The surface that this nanobody covers on a SecC motif-containing protein from Thiomicrospira is built from helices, strands and a loop rich in acidic residues. Aromatic and aliphatic side chains lie among its charged groups.

Target sequence: MNPNTATTPEELMRSRYAAFERKDFDYLVMTETNPEPMDADTKVWLASLTWCRLEIISAQGQQVEFNAYHLEQGVPYCLHERSDFVQNAQGQWLYDKGEVERIKLTIGRNDPCICQSGKKFKKCCGA

Starting nanobody: QVQLQESGGGLVQAGGSLRLSCAASGRTSSIAYMGWFRQAPGKEREFVAAVSFFSDSTYNADSVKGRFTISRDNAKNTVSLQMNSLKPEDTAVYYCAATNHMLRFSTDIDYWGQGTQVTVSS

Backbone model:
Amino acid sequence: MNPNTATTPEELMRSRYAAFERKDFDYLVMTETNPEPMDADTKVWLASLTWCRLEIISAQGQQVEFNAYHLEQGVPYCLHERSDFVQNAQGQWLYDKGEVERIKLTIGRNDPCICQSGKKFKKCCGA
Amino acid sequence: QVQLQESGGGLVQAGGSLRLSCAASGRTSSIAYMGWFRQAPGKEREFVAAVSFFSDSTYNADSVKGRFTISRDNAKNTVSLQMNSLKPEDTAVYYCAATNHMLRFSTDIDYWGQGTQVTVSS
């Protein structure tokens, strides 16, 4: 299991995004203020997603606002969240809670890919 | 935020059925899970059932599996709990609950309804 070495809320959020990408669900659970085991159906669903890009909108104080672009069954979505973070007694940053929205995107097959690779969607995340 | 309004509670004989409904209003696009908890007199509030707004998967506590069915109407942000084969131990206040947390549906609930009484008489 990768250790939590984040020194800021933004570093923690970026490390959690990387954990979503590599499907490290134990890391996601252990970096929350109330770590509860993730149920099997949630793991299957999360594992079915393809994460394309993280965009930090703002990172101020204990709050990070971001967009996380992903695909579910080839359909592109934007996960928008304004997240709150806290420190535990050891000074480690933990994800507390957030306001989360998931917005379905309209992207044509020949449009630029949402990952900003410069490739067409159909030749990149949409392949 | 999100406001939750329950309906459908009441008095029913053991072995009978009831259907609870919960309507969400406000910023409903942020809802990740909706579901039901219950609290009997002198007991802690306990999880009953939930449905994911992302995956459409449903979850039931072991104590109600096979008897209770949760369902949603995506167009209305409404969930219903069909309760069959009711027992006196199902007597409780039933609370609609919602969370905007992708990873948790039985702890750290973000929104609660006012509750509706379900009483099952023998």

Residues are numbered sequentially along each chain, not by an antibody convention. Every structure, gain and loss described here is a computed estimate rather than a measurement. Each mutant is built on the incumbent, the best design so far, and judged against it.

After the swaps of threonine 107 to glutamate and aspartate 108 to asparagine in CDR3, the binder is predicted to lose affinity. Originally Thr107 rests against target Glu36, and Asp108 hydrogen-bonds to target Asn34. The mutant cannot be placed reliably, so contacts do not explain the loss, and the starting design stays.

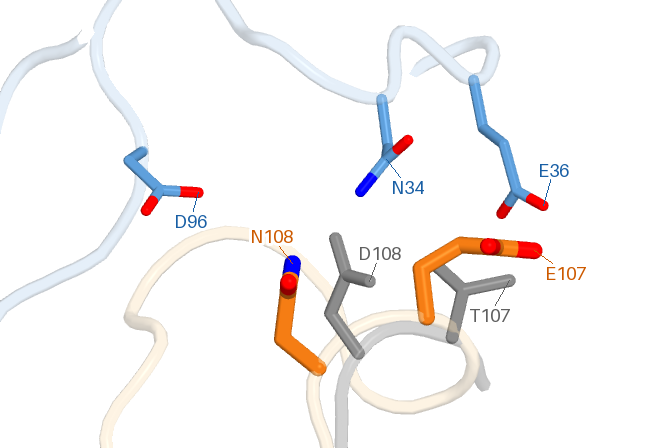
Threonine 107 to glutamate and aspartate 108 to asparagine near target Asn34, Glu36 and Asp96, with old side chains gray, new ones orange and target residues blue. In every panel, a dashed line is a polar contact in that particular model; the text goes by what most predictions agree on, which may be fewer bonds.

Engineered into the incumbent, serine 30 to tyrosine, serine 106 to arginine and aspartate 108 to asparagine tighten predicted binding. In CDR1, Ser30 only grazes target Val100, whereas the larger tyrosine lies against target Glu99. In CDR3, previously idle position 106 forms a salt bridge with target Asp39, while Asn108 gives up the hydrogen bond to target Asn34. The added packing and charge pairing plausibly outweigh that loss, and all three swaps are kept.

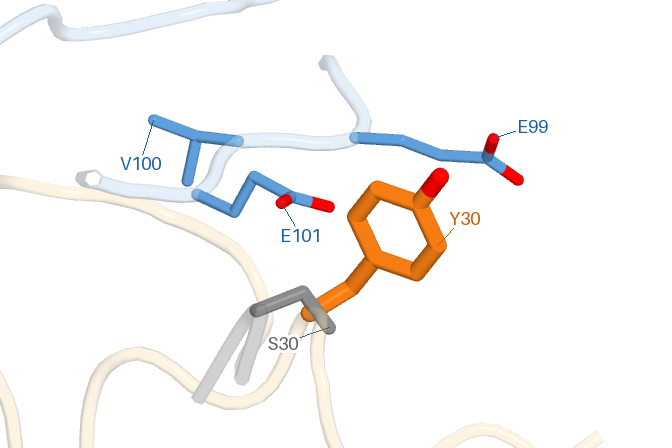
Serine 30 to tyrosine beside target Glu99, Val100 and Glu101.

Modeled next are tyrosine 33 to asparagine in CDR1 and tyrosine 59 to asparagine in CDR2, which together appear to impair binding. Position 33 loses a faint touch on target Thr42, and position 59 exchanges packing against target Asp41 for a glancing contact with Asp39. Asparagine is probably too small to replace these rings, and the incumbent stands.

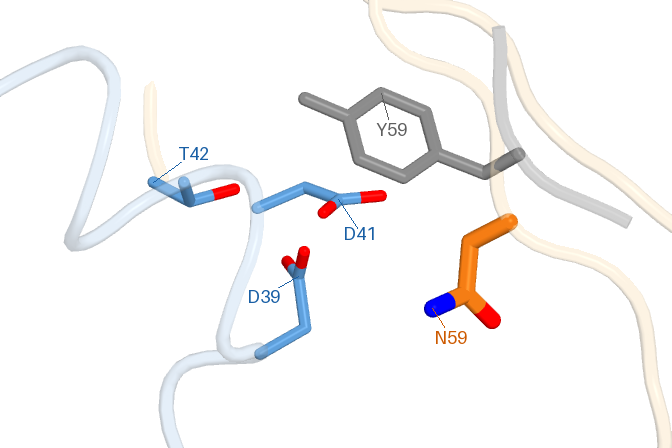
Tyrosine 59 to asparagine beside target Asp39, Asp41 and Thr42.

Swapping alanine 32 to valine and serine 55 to lysine enhances computed affinity. In CDR2, Lys55 retains the serine's packing against target Trp45, and its long, positively charged side chain adds a salt bridge to Asp41 and a hydrogen bond to Thr42. Position 32 in CDR1 has no lasting contact either way, although binder Ser29 gains a hydrogen bond to target Glu101. This mutant becomes the incumbent.

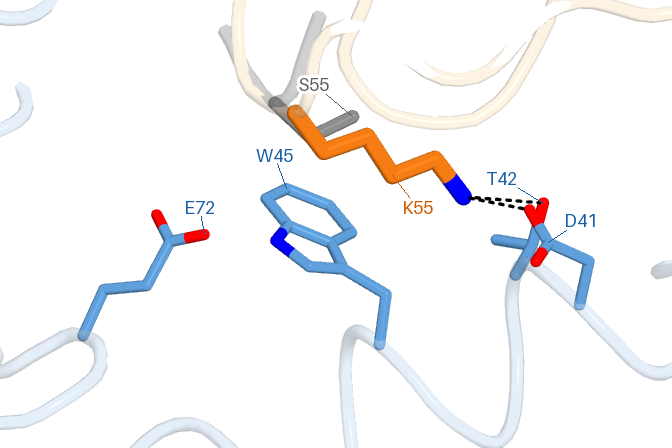
Serine 55 to lysine among target Asp41, Thr42, Trp45 and Glu72.

With tyrosine 59 to lysine and asparagine 108 to valine, the binder is expected to show a large loss in affinity. Lys59 forms salt bridges with target Asp39 and Asp41, replacing the tyrosine's packing and hydrogen bond at Asp41. Val108 loses touch with target Asn34, and binder His101 leaves target Tyr95. The new charge pairs apparently cannot repay these losses, and neither swap is kept.

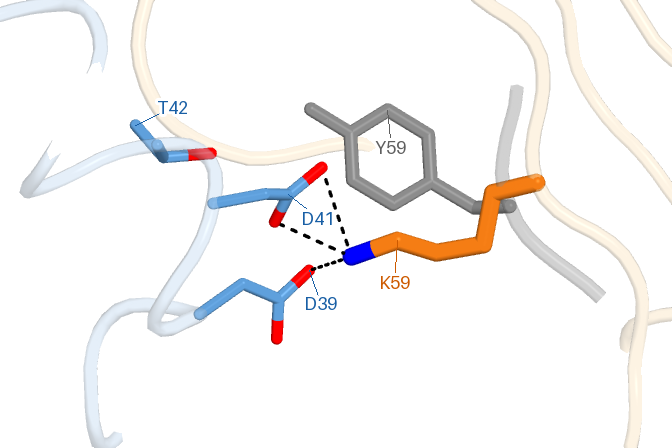
Tyrosine 59 to lysine beside target Asp39, Asp41 and Thr42.

Introduced into CDR3, phenylalanine 105 to aspartate and arginine 106 to lysine greatly loosen predicted binding. In the incumbent, both positions make backbone hydrogen bonds to target Glu36, and Arg106 pairs with target Glu36 and Asp39. The mutant has no trustworthy pose, but an aspartate could be repelled by this acidic loop, and lysine spans neighboring carboxylates less readily than arginine. Both swaps are dropped.

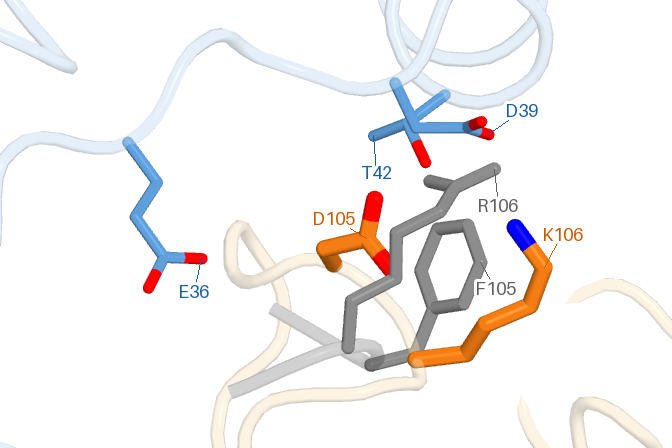
Phenylalanine 105 to aspartate and arginine 106 to lysine near target Glu36, Asp39 and Thr42.

When phenylalanine 54 to isoleucine and phenylalanine 105 to leucine are modeled, binding appears weaker. Phe54 in CDR2 lies against target Trp45 and Arg102; isoleucine keeps the backbone hydrogen bond to Arg102 but packs against target Val100 instead. Leu105 loses the backbone bond to target Glu36. Branched side chains may fit less well than flat rings here, and the incumbent remains.

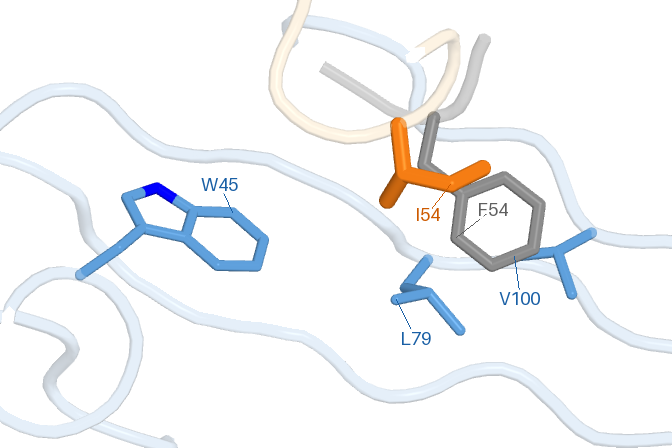
Phenylalanine 54 to isoleucine near target Trp45, Leu79 and Val100, with the old binder laid onto the new pose.

Changing lysine 55 to serine and threonine 107 to glutamate raises predicted affinity. The local contacts do not explain why: Ser55 keeps only its packing against target Trp45, and Glu107 loses the threonine's hydrogen bonding to target Glu36. Elsewhere, binder Phe54 gains target Leu79, and binder Tyr59 moves its hydrogen bond from target Asp41 to Thr42. Both swaps go forward. The incumbent now contains Glu107 and Asn108, the pair that fares worse in the starting design, so their effect seems to depend on context.

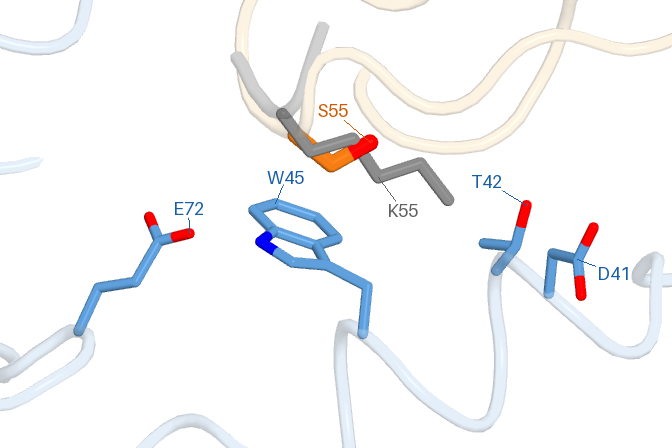
Lysine 55 to serine among target Asp41, Thr42, Trp45 and Glu72.

After arginine 104 to leucine in CDR3, the binder is predicted to lose much affinity. Arg104 forms a salt bridge with target Glu32 and lies along Asn34 and Glu36. Leucine offers neither that charge nor that reach, a likely reason why the mutant finds no dependable pose. The arginine stays.

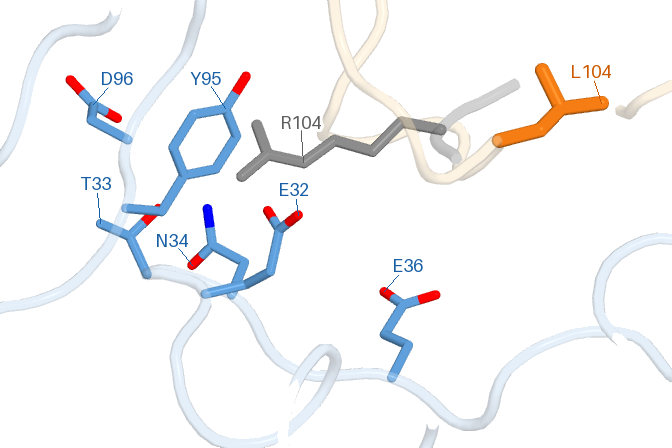
Arginine 104 to leucine near target Glu32, Asn34, Glu36 and Tyr95.

Built into the incumbent, valine 32 to alanine, tyrosine 33 to arginine and histidine 101 to asparagine sharply weaken computed binding. Position 32 still has no stable partner. Arg33 replaces a marginal contact with a salt bridge to target Asp39 and a hydrogen bond to Thr42, while Asn101 in CDR3 trades packing against target Tyr95 for a hydrogen bond to Glu32. The pose shifts, however, and binder Ser29 and Tyr30 lose contacts with target Glu101. The mutant is set aside.

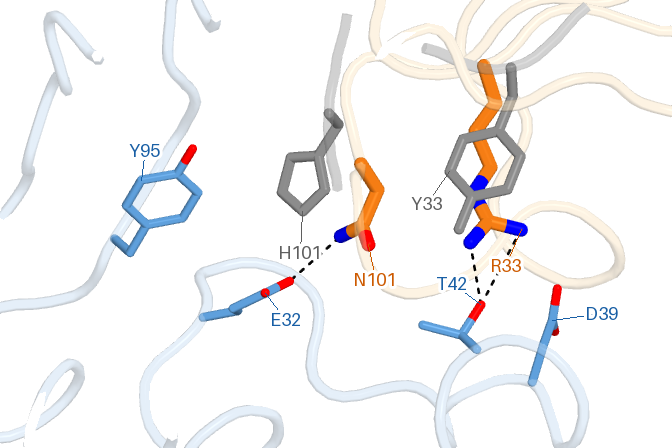
Tyrosine 33 to arginine and histidine 101 to asparagine with target Glu32, Asp39, Thr42 and Tyr95.

Modeled alone, tyrosine 33 to arginine appears to impair binding severely. Arg33 again engages target Asp39 and Thr42, but binder Arg106 loses its own salt bridge to Asp39. The arginines may compete for one carboxylate, so that the new bridge displaces an existing one. Tyr33 is retained.

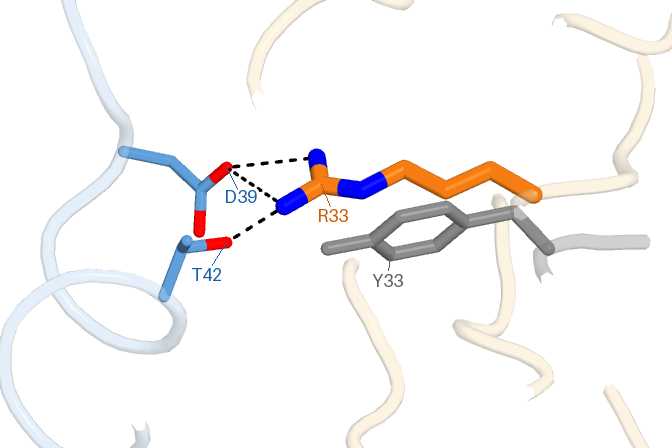
Tyrosine 33 to arginine beside target Asp39 and Thr42.

Phenylalanine 54 to glutamine seems to diminish predicted affinity greatly. The incumbent's ring nestles among target Trp45, Leu79, Val100 and Arg102, a largely nonpolar setting that probably suits an amide poorly. No reliable pose emerges, and Phe54 stays.

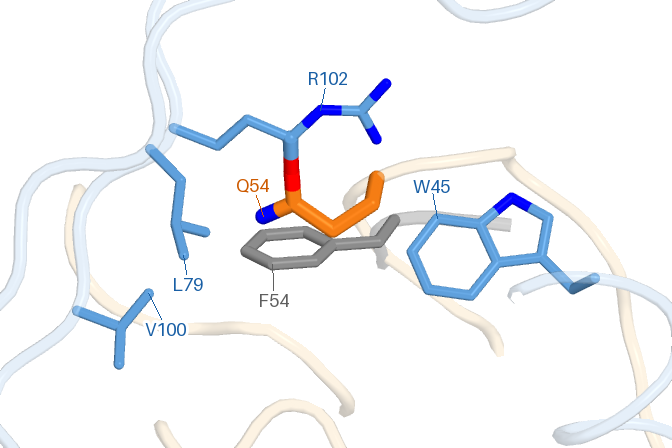
Phenylalanine 54 to glutamine among target Trp45, Leu79, Val100 and Arg102.

After tyrosine 33 to arginine and histidine 101 to asparagine, the binder is expected to fall far below the incumbent in affinity. Arg33 reaches target Asp39 and Thr42 as binder Tyr59 loses its contacts with both, again suggesting competition. Asn101 gives up target Tyr95 without finding another partner. The loss thus persists with Val32 in place, and the pair is discarded.

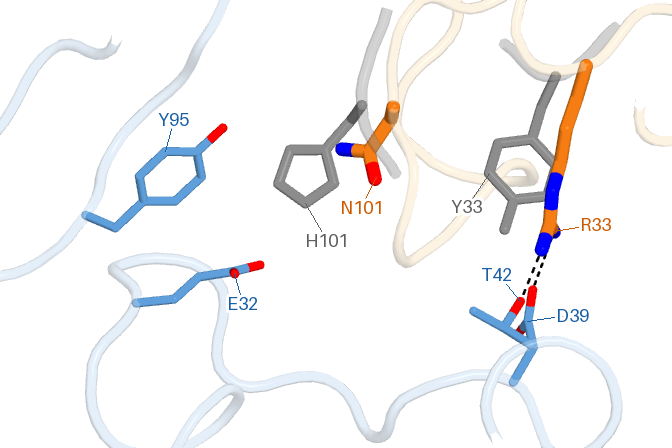
Tyrosine 33 to arginine and histidine 101 to asparagine near target Glu32, Asp39, Thr42 and Tyr95.

Engineered together, histidine 101 to asparagine and arginine 104 to leucine loosen predicted binding drastically. They remove the side chains that meet target Tyr95 and Glu32, and the mutant's placement is uncertain. Since Leu104 is very costly by itself, the share of Asn101 is unknown. Neither is adopted.

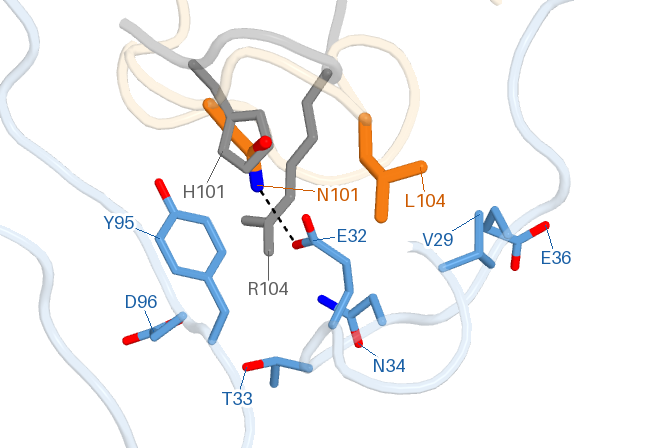
Histidine 101 to asparagine and arginine 104 to leucine near target Glu32, Asn34, Glu36 and Tyr95.

A model combining tyrosine 33 to arginine, histidine 101 to asparagine and arginine 104 to leucine indicates heavily impaired binding. There is no credible pose from which to read new contacts. Arg33 and Leu104 are each unfavorable alone, and combining them brings no sign of compensation. The incumbent holds.

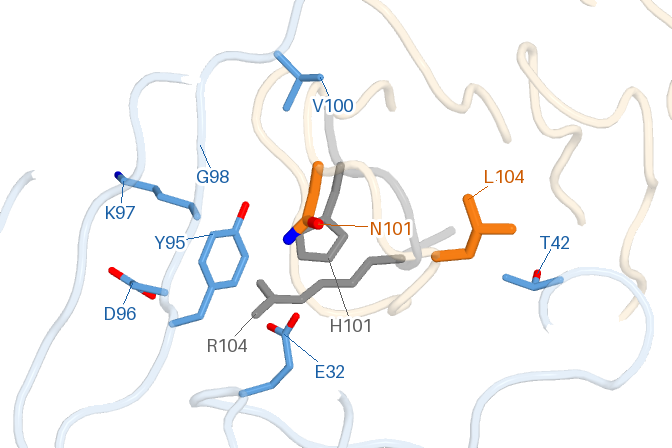
Histidine 101 to asparagine and arginine 104 to leucine with target Glu32, Thr42, Tyr95 and Asp96.

Leucine 103 to tryptophan in CDR3 enhances computed affinity. Leucine contacts only target Met38, whereas the broad indole also reaches target Phe20, Leu28, Val29 and Glu32, and the residue hydrogen-bonds to the backbone of target Glu36. Tryptophan appears to fill a mostly hydrophobic recess that leucine leaves partly empty. This mutant becomes the incumbent.

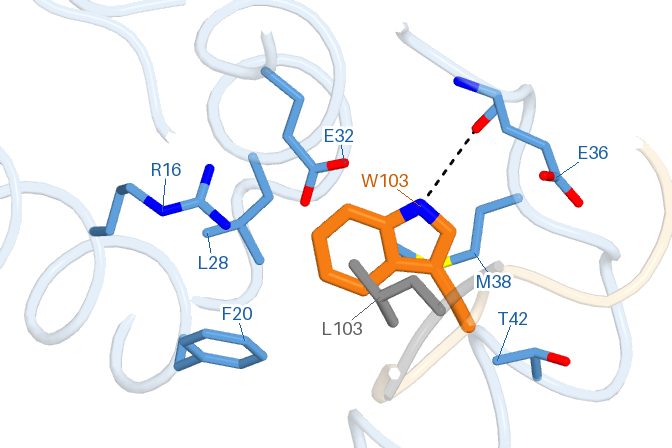
Leucine 103 to tryptophan among target Phe20, Leu28, Glu32, Glu36 and Met38.

After glutamate 107 to leucine, the binder is predicted to suffer a large loss in affinity. Despite their like charges, Glu107 packs against target Glu36 and makes a backbone hydrogen bond to it. Leucine merely brushes that residue, and binder Arg106 loses its salt bridge to target Asp39. In this background, the glutamate may help hold the shape of CDR3, and it is kept.

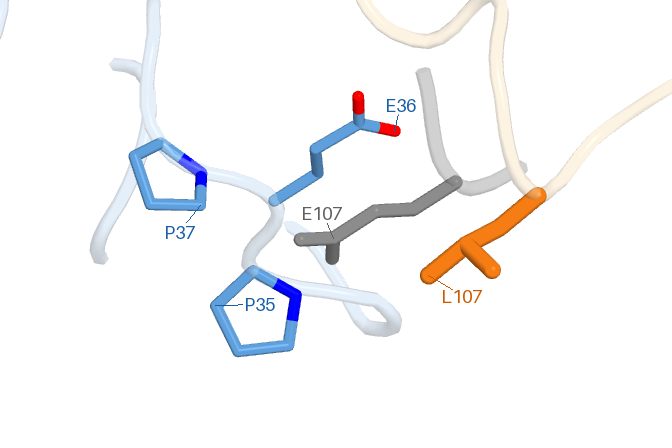
Glutamate 107 to leucine beside target Pro35, Glu36 and Pro37.

The best design overall is the Trp103 mutant, which also carries Tyr30, Val32, Arg106, Glu107 and Asn108. Its interface is modeled with confidence, and it is predicted to bind far better than the starting nanobody.

Final sequence: QVQLQESGGGLVQAGGSLRLSCAASGRTSYIVYMGWFRQAPGKEREFVAAVSFFSDSTYNADSVKGRFTISRDNAKNTVSLQMNSLKPEDTAVYYCAATNHMWRFRENIDYWGQGTQVTVSS

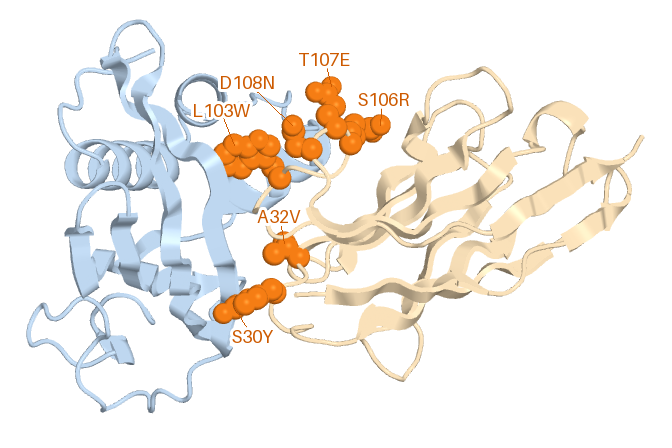
The whole final complex, with the target pale blue, the binder pale orange and the side chains that differ from the start as orange spheres.

The predictions favor a binder that sets aromatic rings on this target's nonpolar patches: tryptophan at 103 against target Phe20, Leu28, Val29 and Met38, and phenylalanine at 54, alongside binder Met102, against target Trp45 and Leu79. They also favor arginines at 104 and 106, paired with target Glu32 and Asp39 respectively, and glutamate over leucine at 107, where the binder's backbone meets the acidic loop. Tyrosines at 30 and 59 and phenylalanine at 105 extend the packing, though their support comes only from combined swaps.

The changes to avoid are glutamine in place of the ring at 54, leucine at 104 or 107, and arginine at 33. Acidic as this surface is, an extra salt bridge does not reliably improve predicted binding, especially when it comes at the expense of existing packing or of another binder residue's partner.